A binder at this site has to cover a patch of greasy side chains while also satisfying the polar groups around it: the backbone of an exposed strand edge and the asparagines of a neighboring helix. Burying such groups without hydrogen-bond partners is costly, so shape and polarity have to be matched together. The target is subtilisin-chymotrypsin inhibitor-2A from Aegilops tauschii, and the binder is a nanobody.

Target sequence: MSTGKTSWPELVGTQTNPGLVIINHDRPDLQIVLLQVGTTVSPPGYHAERVAVFFDEQTGLIAAVPAVG

Starting nanobody: QVQLVESGGGLVQTGGSLRLSCAASGRTDSIKLMGWFRQAPGKEREFVSSIVWRGGIIFYANSVKGRFTISRDNAKNTVYLQMNSLKAEDTAVYYCAADSSPLPVLNGAENYDYWGQGTQVTVSS

This is the structural model for those sequences.
């Protein structure tokens, strides 16, 4: 059971691929949803089993705080 | 309709290498994500690796990170899995999968729309 980290504010503005490695290391139990910033939205509702990662495909950078839900 | 065909499986000794290929055909313009899963006898299908079609984002399961490399050839609509330093626990049927949904879940098997038939990889000690 993971009761660990639910938010990765330190990853904003960092490269997406290394960021995914960090999230997976911290929370290997989570499903990772990868979304393009500004063109997609998180699915409705809270989902404890997933982390939404918004990235900017033009820069390759994480563009919003990755968070569980 | 998308069709996926895996190839490259086989028998290899511990420490050896194999390269799997997955060729996509049909309506491939809708694919957002491709990945590899594997299933050993008596176990659930497990995530191995995925690649996002745009942006070059890749992701690996912890059990294969550093040993397996996923890559693609857009001109051929083909994804590859280079498997190095193979171990007995890598023995499984390897499945290629593709997802065209608007919500790409990188590591969740239930979210992939299309599946290949599988290719057997057997690692002997």
């Amino acid at each position: 059971m993971s009761t660990g980290k639910t938010s990765w504010p330190e990853l904003v503005g960092t490269q997406t691929n290394p960021g995914l490695v960090i999230i997976n290391h911290d929370r290997p139990d989570l499903q990772i949803v990868l979304l393009q910033v500004g063109t997609t939205v998180s699915p409705p509702g809270y989902h404890a089993e997933r982390v939404a990662v918004f990235f900017d495909e033009q820069t390759g950078l994480i563009a919003a705080v990755p968070a569980v839900g | 309709q998308v069709q996926l065909v895996e190839s490259g499986g086989g028998l290899v000794q511990t420490g050896g290498s194999l390269r799997l290929s997955c060729a996509a055909s049909g309506r491939t313009d809708s694919i957002k994500l491709m990945g590899w899963f594997r299933q050993a006898p008596g176990k659930e299908r497990e995530f191995v690796s995925s690649i996002v079609w745009r942006g070059g984002i890749i992701f690996y399961a912890n059990s294969v990170k550093g040993r397996f490399t996923i890559s693609r050839d857009n001109a051929k609509n083909t994804v590859y899995l280079q498997m190095n330093s193979l171990k007995a626990e890598d023995t499984a049927v390897y499945y290629c999968a593709a997802d065209s949904s608007p919500l790409p879940v990188l590591n969740g098997a239930e979210n992939y729309d299309y599946w290949g038939q599988g290719t057997q990889v057997t690692v002997s000690s």

All structures and outcomes here are computed, not measured, with each variant judged by the score a structure prediction model gives its interface. Numbering runs sequentially along each chain and follows no antibody scheme.

At the start, the binder's CDR3 loop lies along target residues L30 to L35. Its CDR2 loop covers the target's helix from T16 to N24 and reaches I32, L34, F55 and E57. Each step mutates the incumbent, the best design so far, and is compared with it. Mutations always refer to the binder.

## Step 1: R54Q/L103F/N107Y

R54 forms a salt bridge with target E57, and L103 rests against target V33 and L35. N107 lies against target Q31 and hydrogen-bonds to the backbone of L30 and I32. The variant is far inferior by the score, and the model cannot place it reliably. Lost polar bonds or added bulk could be responsible, but the three mutations cannot be separated here.

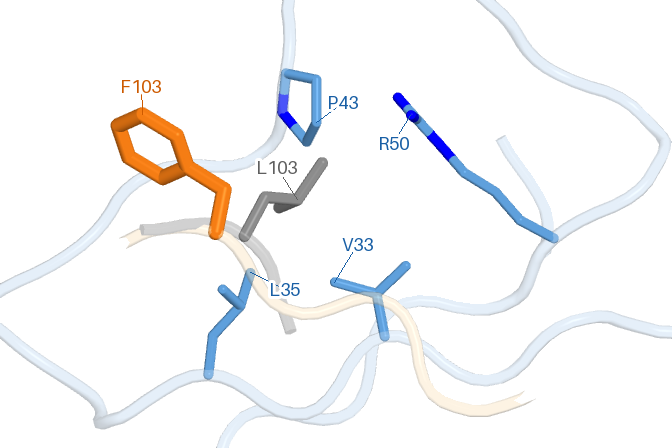
L103F, laid onto the earlier design's pose near target V33, L35, P43 and R50, with the old side chain gray, the new one orange and target residues blue. Each close-up shows one of several predicted models, with close polar atoms joined by dashes; the text counts only contacts that most of the models share.

## Step 2: L103A/N111G

Two CDR3 side chains shrink: L103, which contacts target V33 and L35, and N111, which has no lasting target contact. This pair is superior by the score and enters the incumbent. A103 only grazes target V33, L34 and L35, while G111 stays out of contact. Leucine's bulk appears dispensable, although the contacts do not explain the gain or assign it to either mutation.

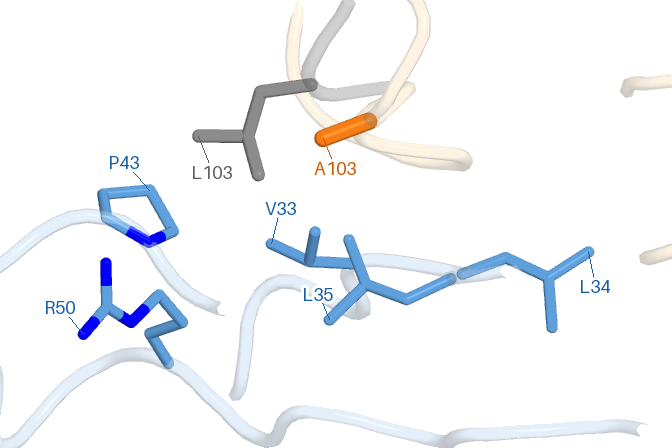
L103A beside target V33, L34 and L35.

## Step 3: N107Y

Tyrosine alone now replaces the asparagine that bonds to the backbone of target L30 and I32. By the score, the result is far inferior, and no dependable binding arrangement emerges. A short amide can offer hydrogen bonds close to its own backbone, a geometry that tyrosine's distant hydroxyl probably cannot reproduce.

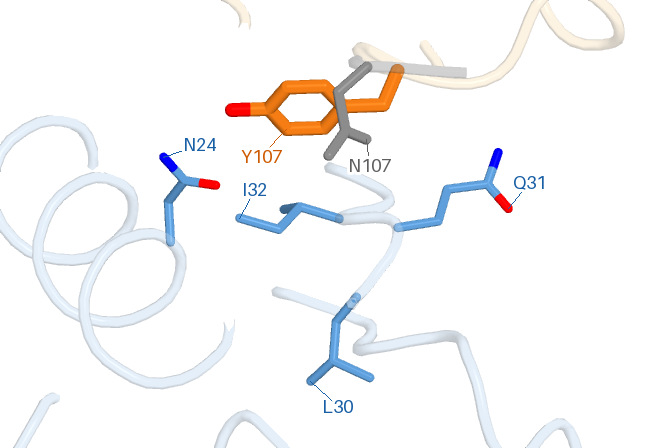
N107Y with target N24, L30, Q31 and I32.

## Step 4: I58G/L106Y

I58 hydrogen-bonds through its backbone to target N17. L106 pairs backbone to backbone with target I32 and sets its side chain against I32 and L34. The double mutant proves far inferior by the score, with its position on the target uncertain. Glycine may loosen CDR2, or tyrosine may crowd the strand.

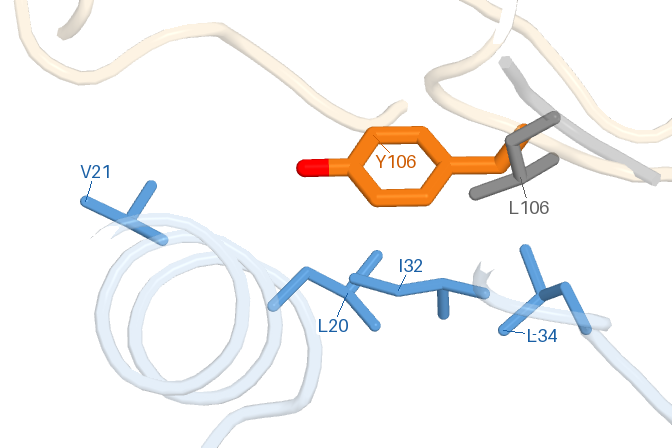
L106Y among target L20, V21, I32 and L34.

## Step 5: P104M

P104 shares a backbone hydrogen bond with target L34. With methionine here, the design is far superior by the score and becomes the incumbent. M104 keeps that bond and adds side-chain contact with L34. The likely benefit is that a long, flexible, nonpolar side chain covers hydrophobic surface that proline's compact ring cannot reach.

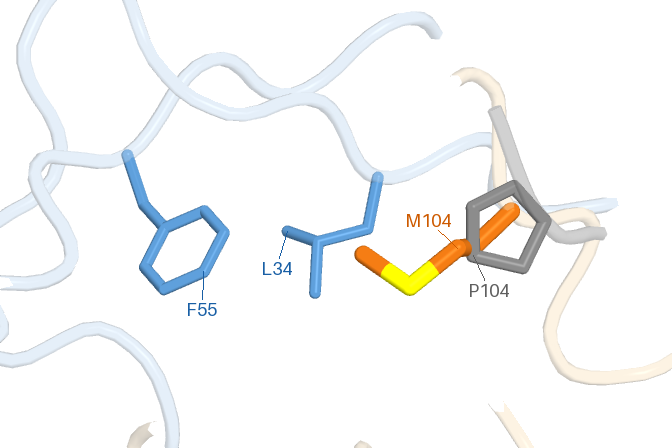
P104M next to target L34 and F55.

## Step 6: P102N/N107Y

P102 only brushes target L34 and L35, whereas N107 bonds to the backbone of target L30 and I32. The combination is far inferior by the score. N102 meets target T40, and Y107 lies against target N24 and I32 without the old hydrogen bonds. The binder also loses the bonds from G56 to target N17 and from N62 to target N24, along with F59's contact with target I32. Tyrosine may be displacing the wider interface, though P102N could contribute.

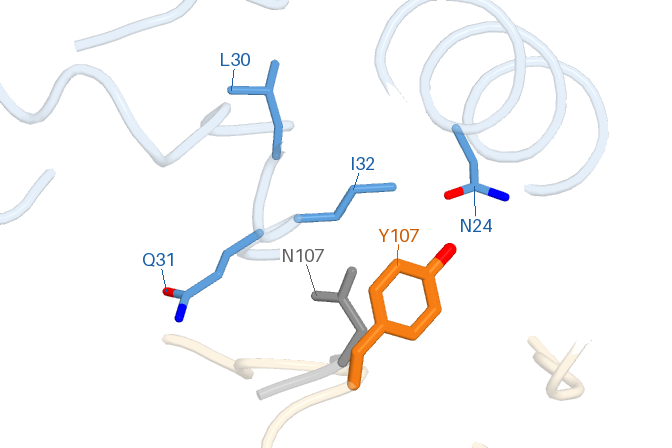
N107Y near target N24, L30, Q31 and I32.

## Step 7: P102R/L106V/N107H

All three positions face the target strand: P102 lightly at L34 and L35, L106 at I32 and L34, and N107 from L30 to I32. This variant is far inferior by the score and yields no trustworthy complex. Losing the asparagine is a plausible cause, given step 3, but valine's shorter reach and the new charge are also suspects.

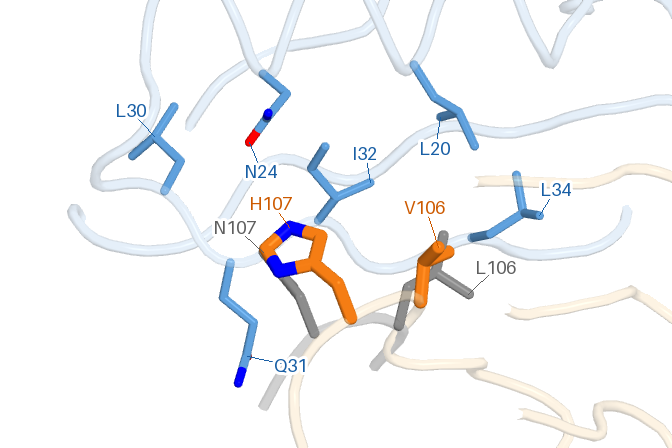
L106V/N107H with target L20, N24, L30, Q31, I32 and L34.

## Step 8: L106W

L106, nestled against target I32 and L34, becomes the largest aromatic residue. Tryptophan is far inferior by the score, and the model finds no convincing placement. Since both residues are hydrophobic, size or shape is the likelier problem: a broad, rigid ring may not fit where leucine does.

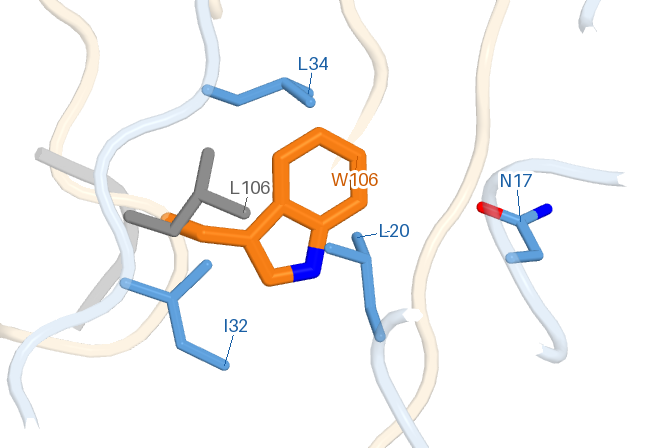
L106W amid target N17, L20, I32 and L34.

## Step 9: E110D

E110 hydrogen-bonds to target Q31, and aspartate keeps its charge on a side chain one carbon shorter. The two designs are about level by the score, so the incumbent stays. D110 loses the bond and makes only glancing contact with target Q31 and R50. That bond seems to be worth little, perhaps because water can replace it.

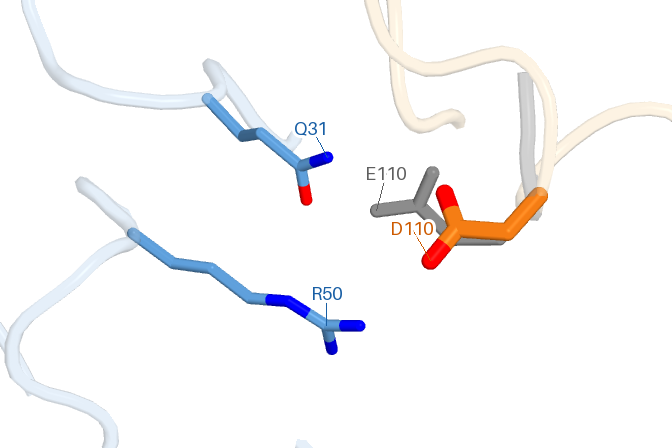
E110D beside target Q31 and R50.

## Step 10: G56V

G56 in CDR2 uses its backbone to hydrogen-bond with target N17. Adding a valine side chain leaves the score essentially unchanged, and the mutation is not kept. The bond persists, and binder M104 gains contact with target F55. A bond made by the backbone can evidently survive a change of side chain here.

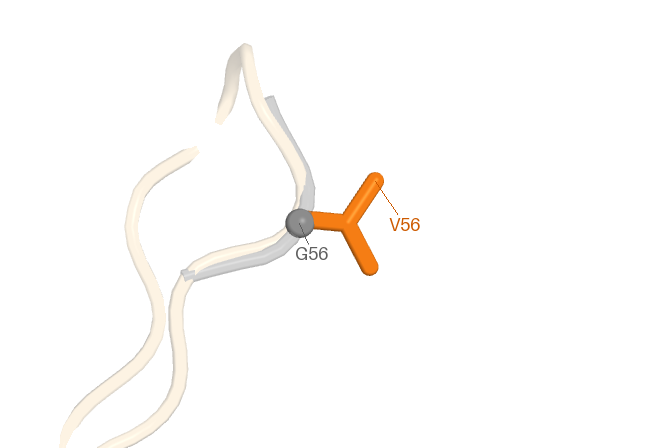
G56V, with no target residue close enough to be drawn.

## Step 11: I57S/A103K/G108L

I57 covers target T16, L34 and F55. In the incumbent, A103 rests on target L35 and G108 skims target Q31. By the score this trio is far inferior, and its binding geometry is unresolved. Serine and lysine both bring polarity to largely nonpolar contacts, while leucine adds bulk beside the strand, so any of them could do harm.

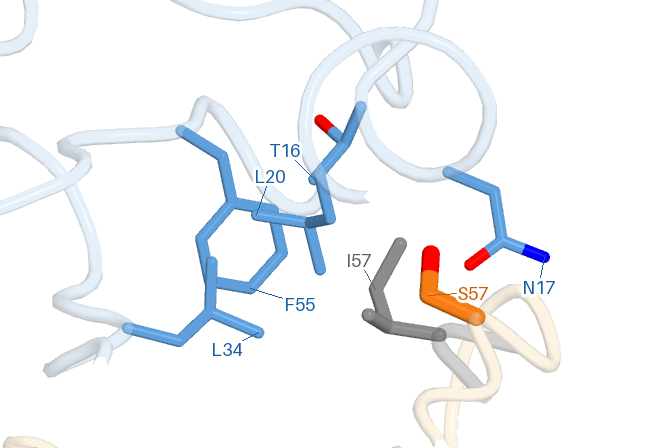
I57S with target T16, N17, L20, L34 and F55.

## Step 12: L106P

Proline replaces the leucine that contacts target I32 and L34 and pairs with the I32 backbone. The design comes out far inferior by the score, without a reliable docked structure. Proline has no backbone NH to donate and restricts the chain's shape, so it probably compromises strand pairing as well as side-chain fit.

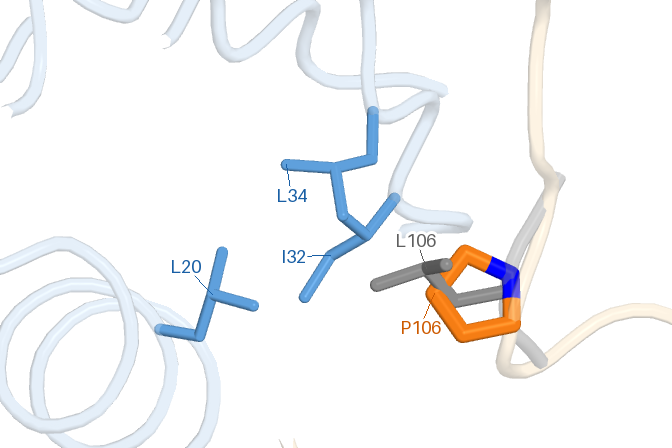
L106P near target L20, I32 and L34.

## Step 13: G55H/M104I

Binder G55 has a faint contact with target E57, while M104 engages target L34 through both backbone and side chain. Together the mutations are far inferior by the score. H55 settles against target F55 and E57, I104 keeps both L34 interactions, and binder L106 reaches target L20, but G56 loses its bond to target N17. Histidine may distort CDR2, or branched isoleucine may fit less well than methionine. Added contacts alone are a poor guide to quality.

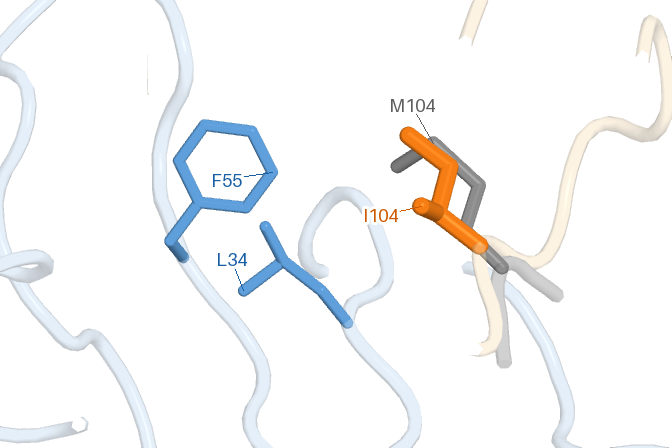
M104I beside target L34 and F55.

## Step 14: L106R

Arginine brings a positive charge to the position where leucine meets target I32 and L34. It is far inferior by the score, and the model cannot settle on a complex. These nonpolar neighbors offer nothing to compensate for stripping water from a charged group, which, along with arginine's length, probably explains the loss.

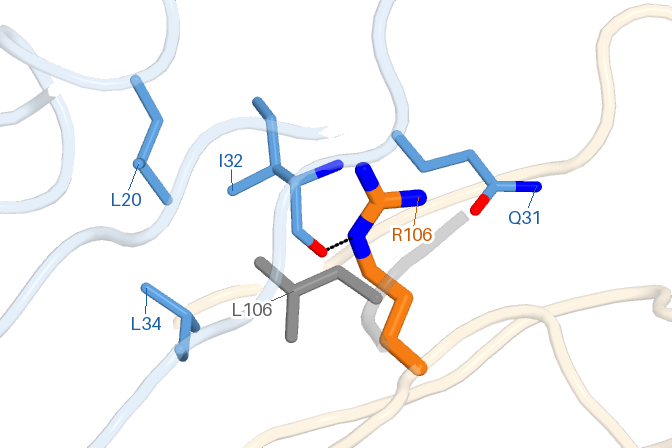
L106R among target L20, Q31, I32 and L34.

## Step 15: G56T/I58T/G108A

G56 and I58 both make backbone hydrogen bonds to target N17, and G108 just reaches target Q31. The triple mutant is superior by the score, and all three mutations are carried forward. Both threonines retain the N17 bonds. A108 now sits against Q31, while binder V105 gives up its contact there. Binder M104 and L106 gain contact with target F55 and L20, respectively. Replacing two glycines may steady the loops, but no single mutation can be credited.

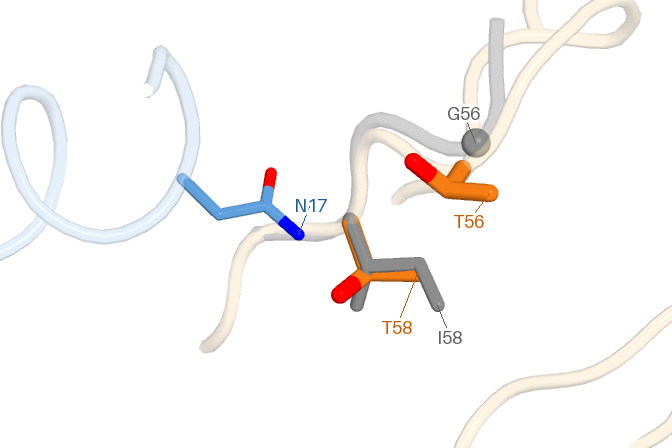
G56T/I58T with target N17.

## Step 16: V52N/S100D

V52 now makes only marginal contact with target L34, and S100 has no consistent target partner. The variant is comparable by the score and is not adopted. N52 lightly touches target F55 and E57, and D100 remains unengaged. Both positions seem peripheral enough to tolerate these more polar residues.

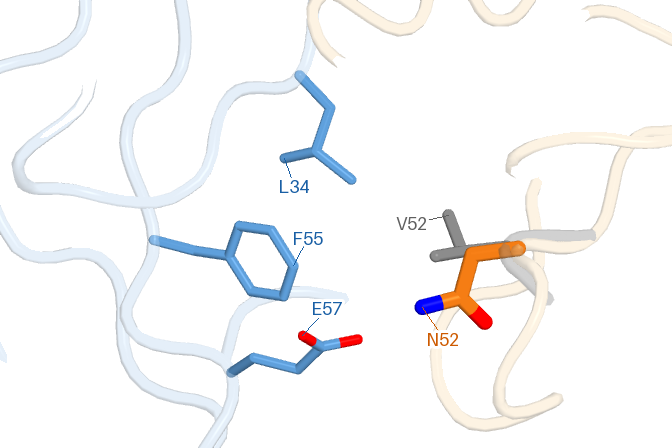
V52N near target L34, F55 and E57.

## Step 17: I57F

An aromatic ring replaces the isoleucine lying across target T16, L34 and F55. Phenylalanine is inferior by the score. It keeps those contacts and also touches target N17, but binder T56 loses its backbone bond to that residue. The larger side chain probably nudges the loop out of its hydrogen-bonding position.

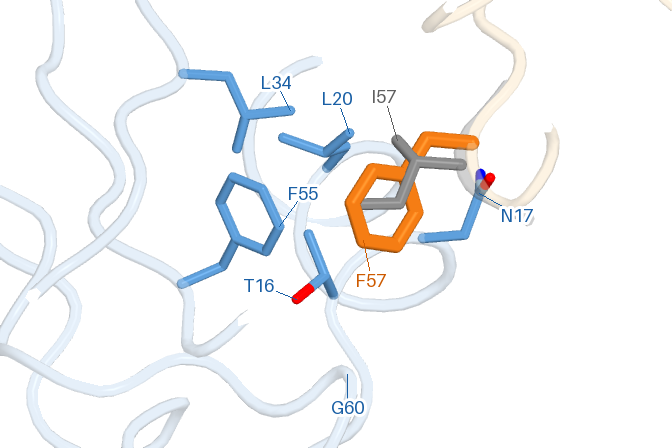
I57F amid target T16, N17, L20, L34 and F55.

## Step 18: T56S/F59I/E110D

T56 bonds to target N17, F59 spans target L20, N24 and I32, and E110 by now only grazes target Q31. By the score, this set is inferior. S56 loses the hydrogen bond, I59 scarcely reaches N24 and I32, and D110 has no stable contact. Binder L106 also loses touch with target L20. Because E110D alone was neutral in an earlier incumbent, the CDR2 mutations are the likelier cause.

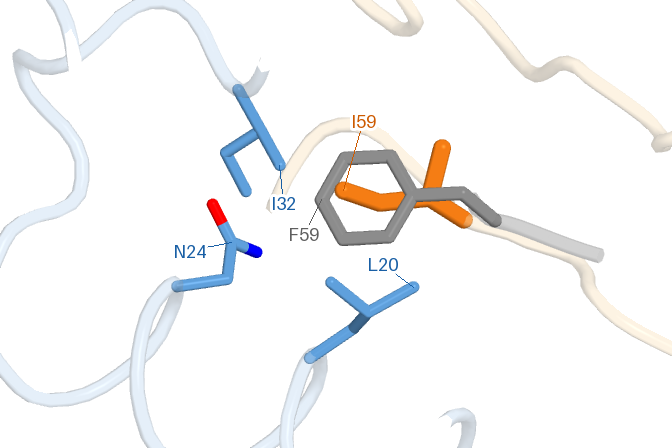
F59I with target L20, N24 and I32.

## Step 19: V52I

V52, at the fringe of target L34, grows by one carbon. The outcome is roughly a tie by the score, leaving the incumbent in place. I52 gains contact with target F55 while binder M104 loses it, which suggests that one contact simply substitutes for the other.

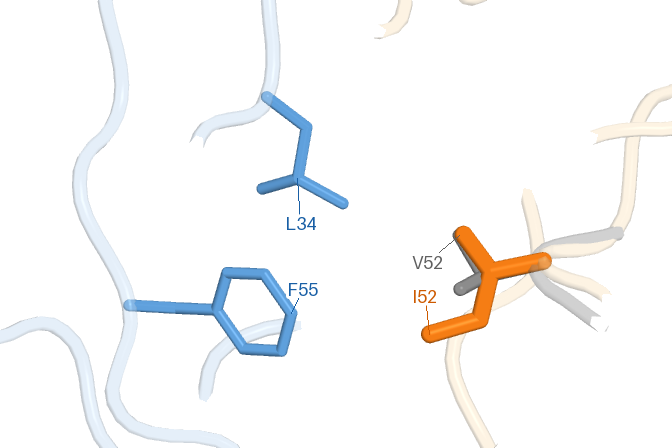
V52I beside target L34 and F55.

## The resulting design

The best design is the incumbent from step 15, carrying G56T/I58T/L103A/P104M/G108A/N111G. It is far superior to the starting nanobody by the score, and its interface is predicted with confidence.

Final sequence: QVQLVESGGGLVQTGGSLRLSCAASGRTDSIKLMGWFRQAPGKEREFVSSIVWRGTITFYANSVKGRFTISRDNAKNTVYLQMNSLKAEDTAVYYCAADSSPAMVLNAAEGYDYWGQGTQVTVSS

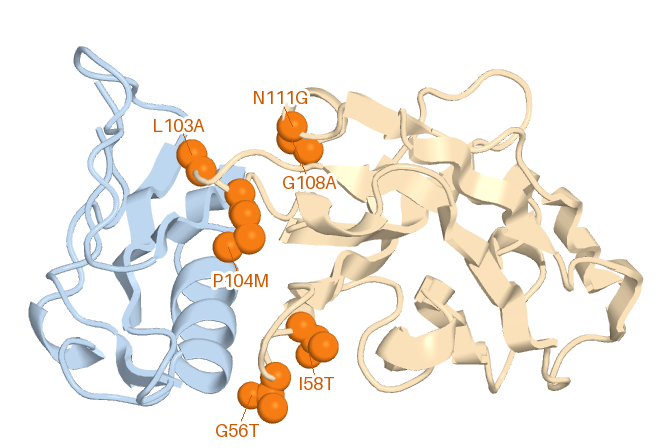
The whole final complex, with the target pale blue, the binder pale orange and side chains that differ from the start as orange spheres.

## What this target wants

The predictions favor a CDR3 that pairs with the target strand and covers the hydrophobic surface beside it. Binder positions 104 and 106 make backbone bonds to target L34 and I32, and N107 bonds to the backbone of target L30 and I32. Position 104 does best with flexible, nonpolar methionine, the only improvement traced to a single mutation. Position 106 favors leucine and 107 the small amide of asparagine. Alanines at 103 and 108 suit target L35 and Q31, though each arrived with other mutations.

In CDR2, the predictions favor backbone bonds from positions 56 and 58 to target N17, which threonines accommodate. They also favor a medium-sized aliphatic residue at 57 over target T16, L34 and F55 and, less certainly, an aromatic ring at 59 across target L20, N24 and I32. Framework N62 adds a hydrogen bond to target N24. Binder positions 52, 100 and 110 appear more forgiving.

For predicted binding, the changes to avoid are a large ring, a positive charge or proline at 106, tyrosine at 107, and extra CDR2 bulk that gains contact at the expense of a backbone bond to target N17.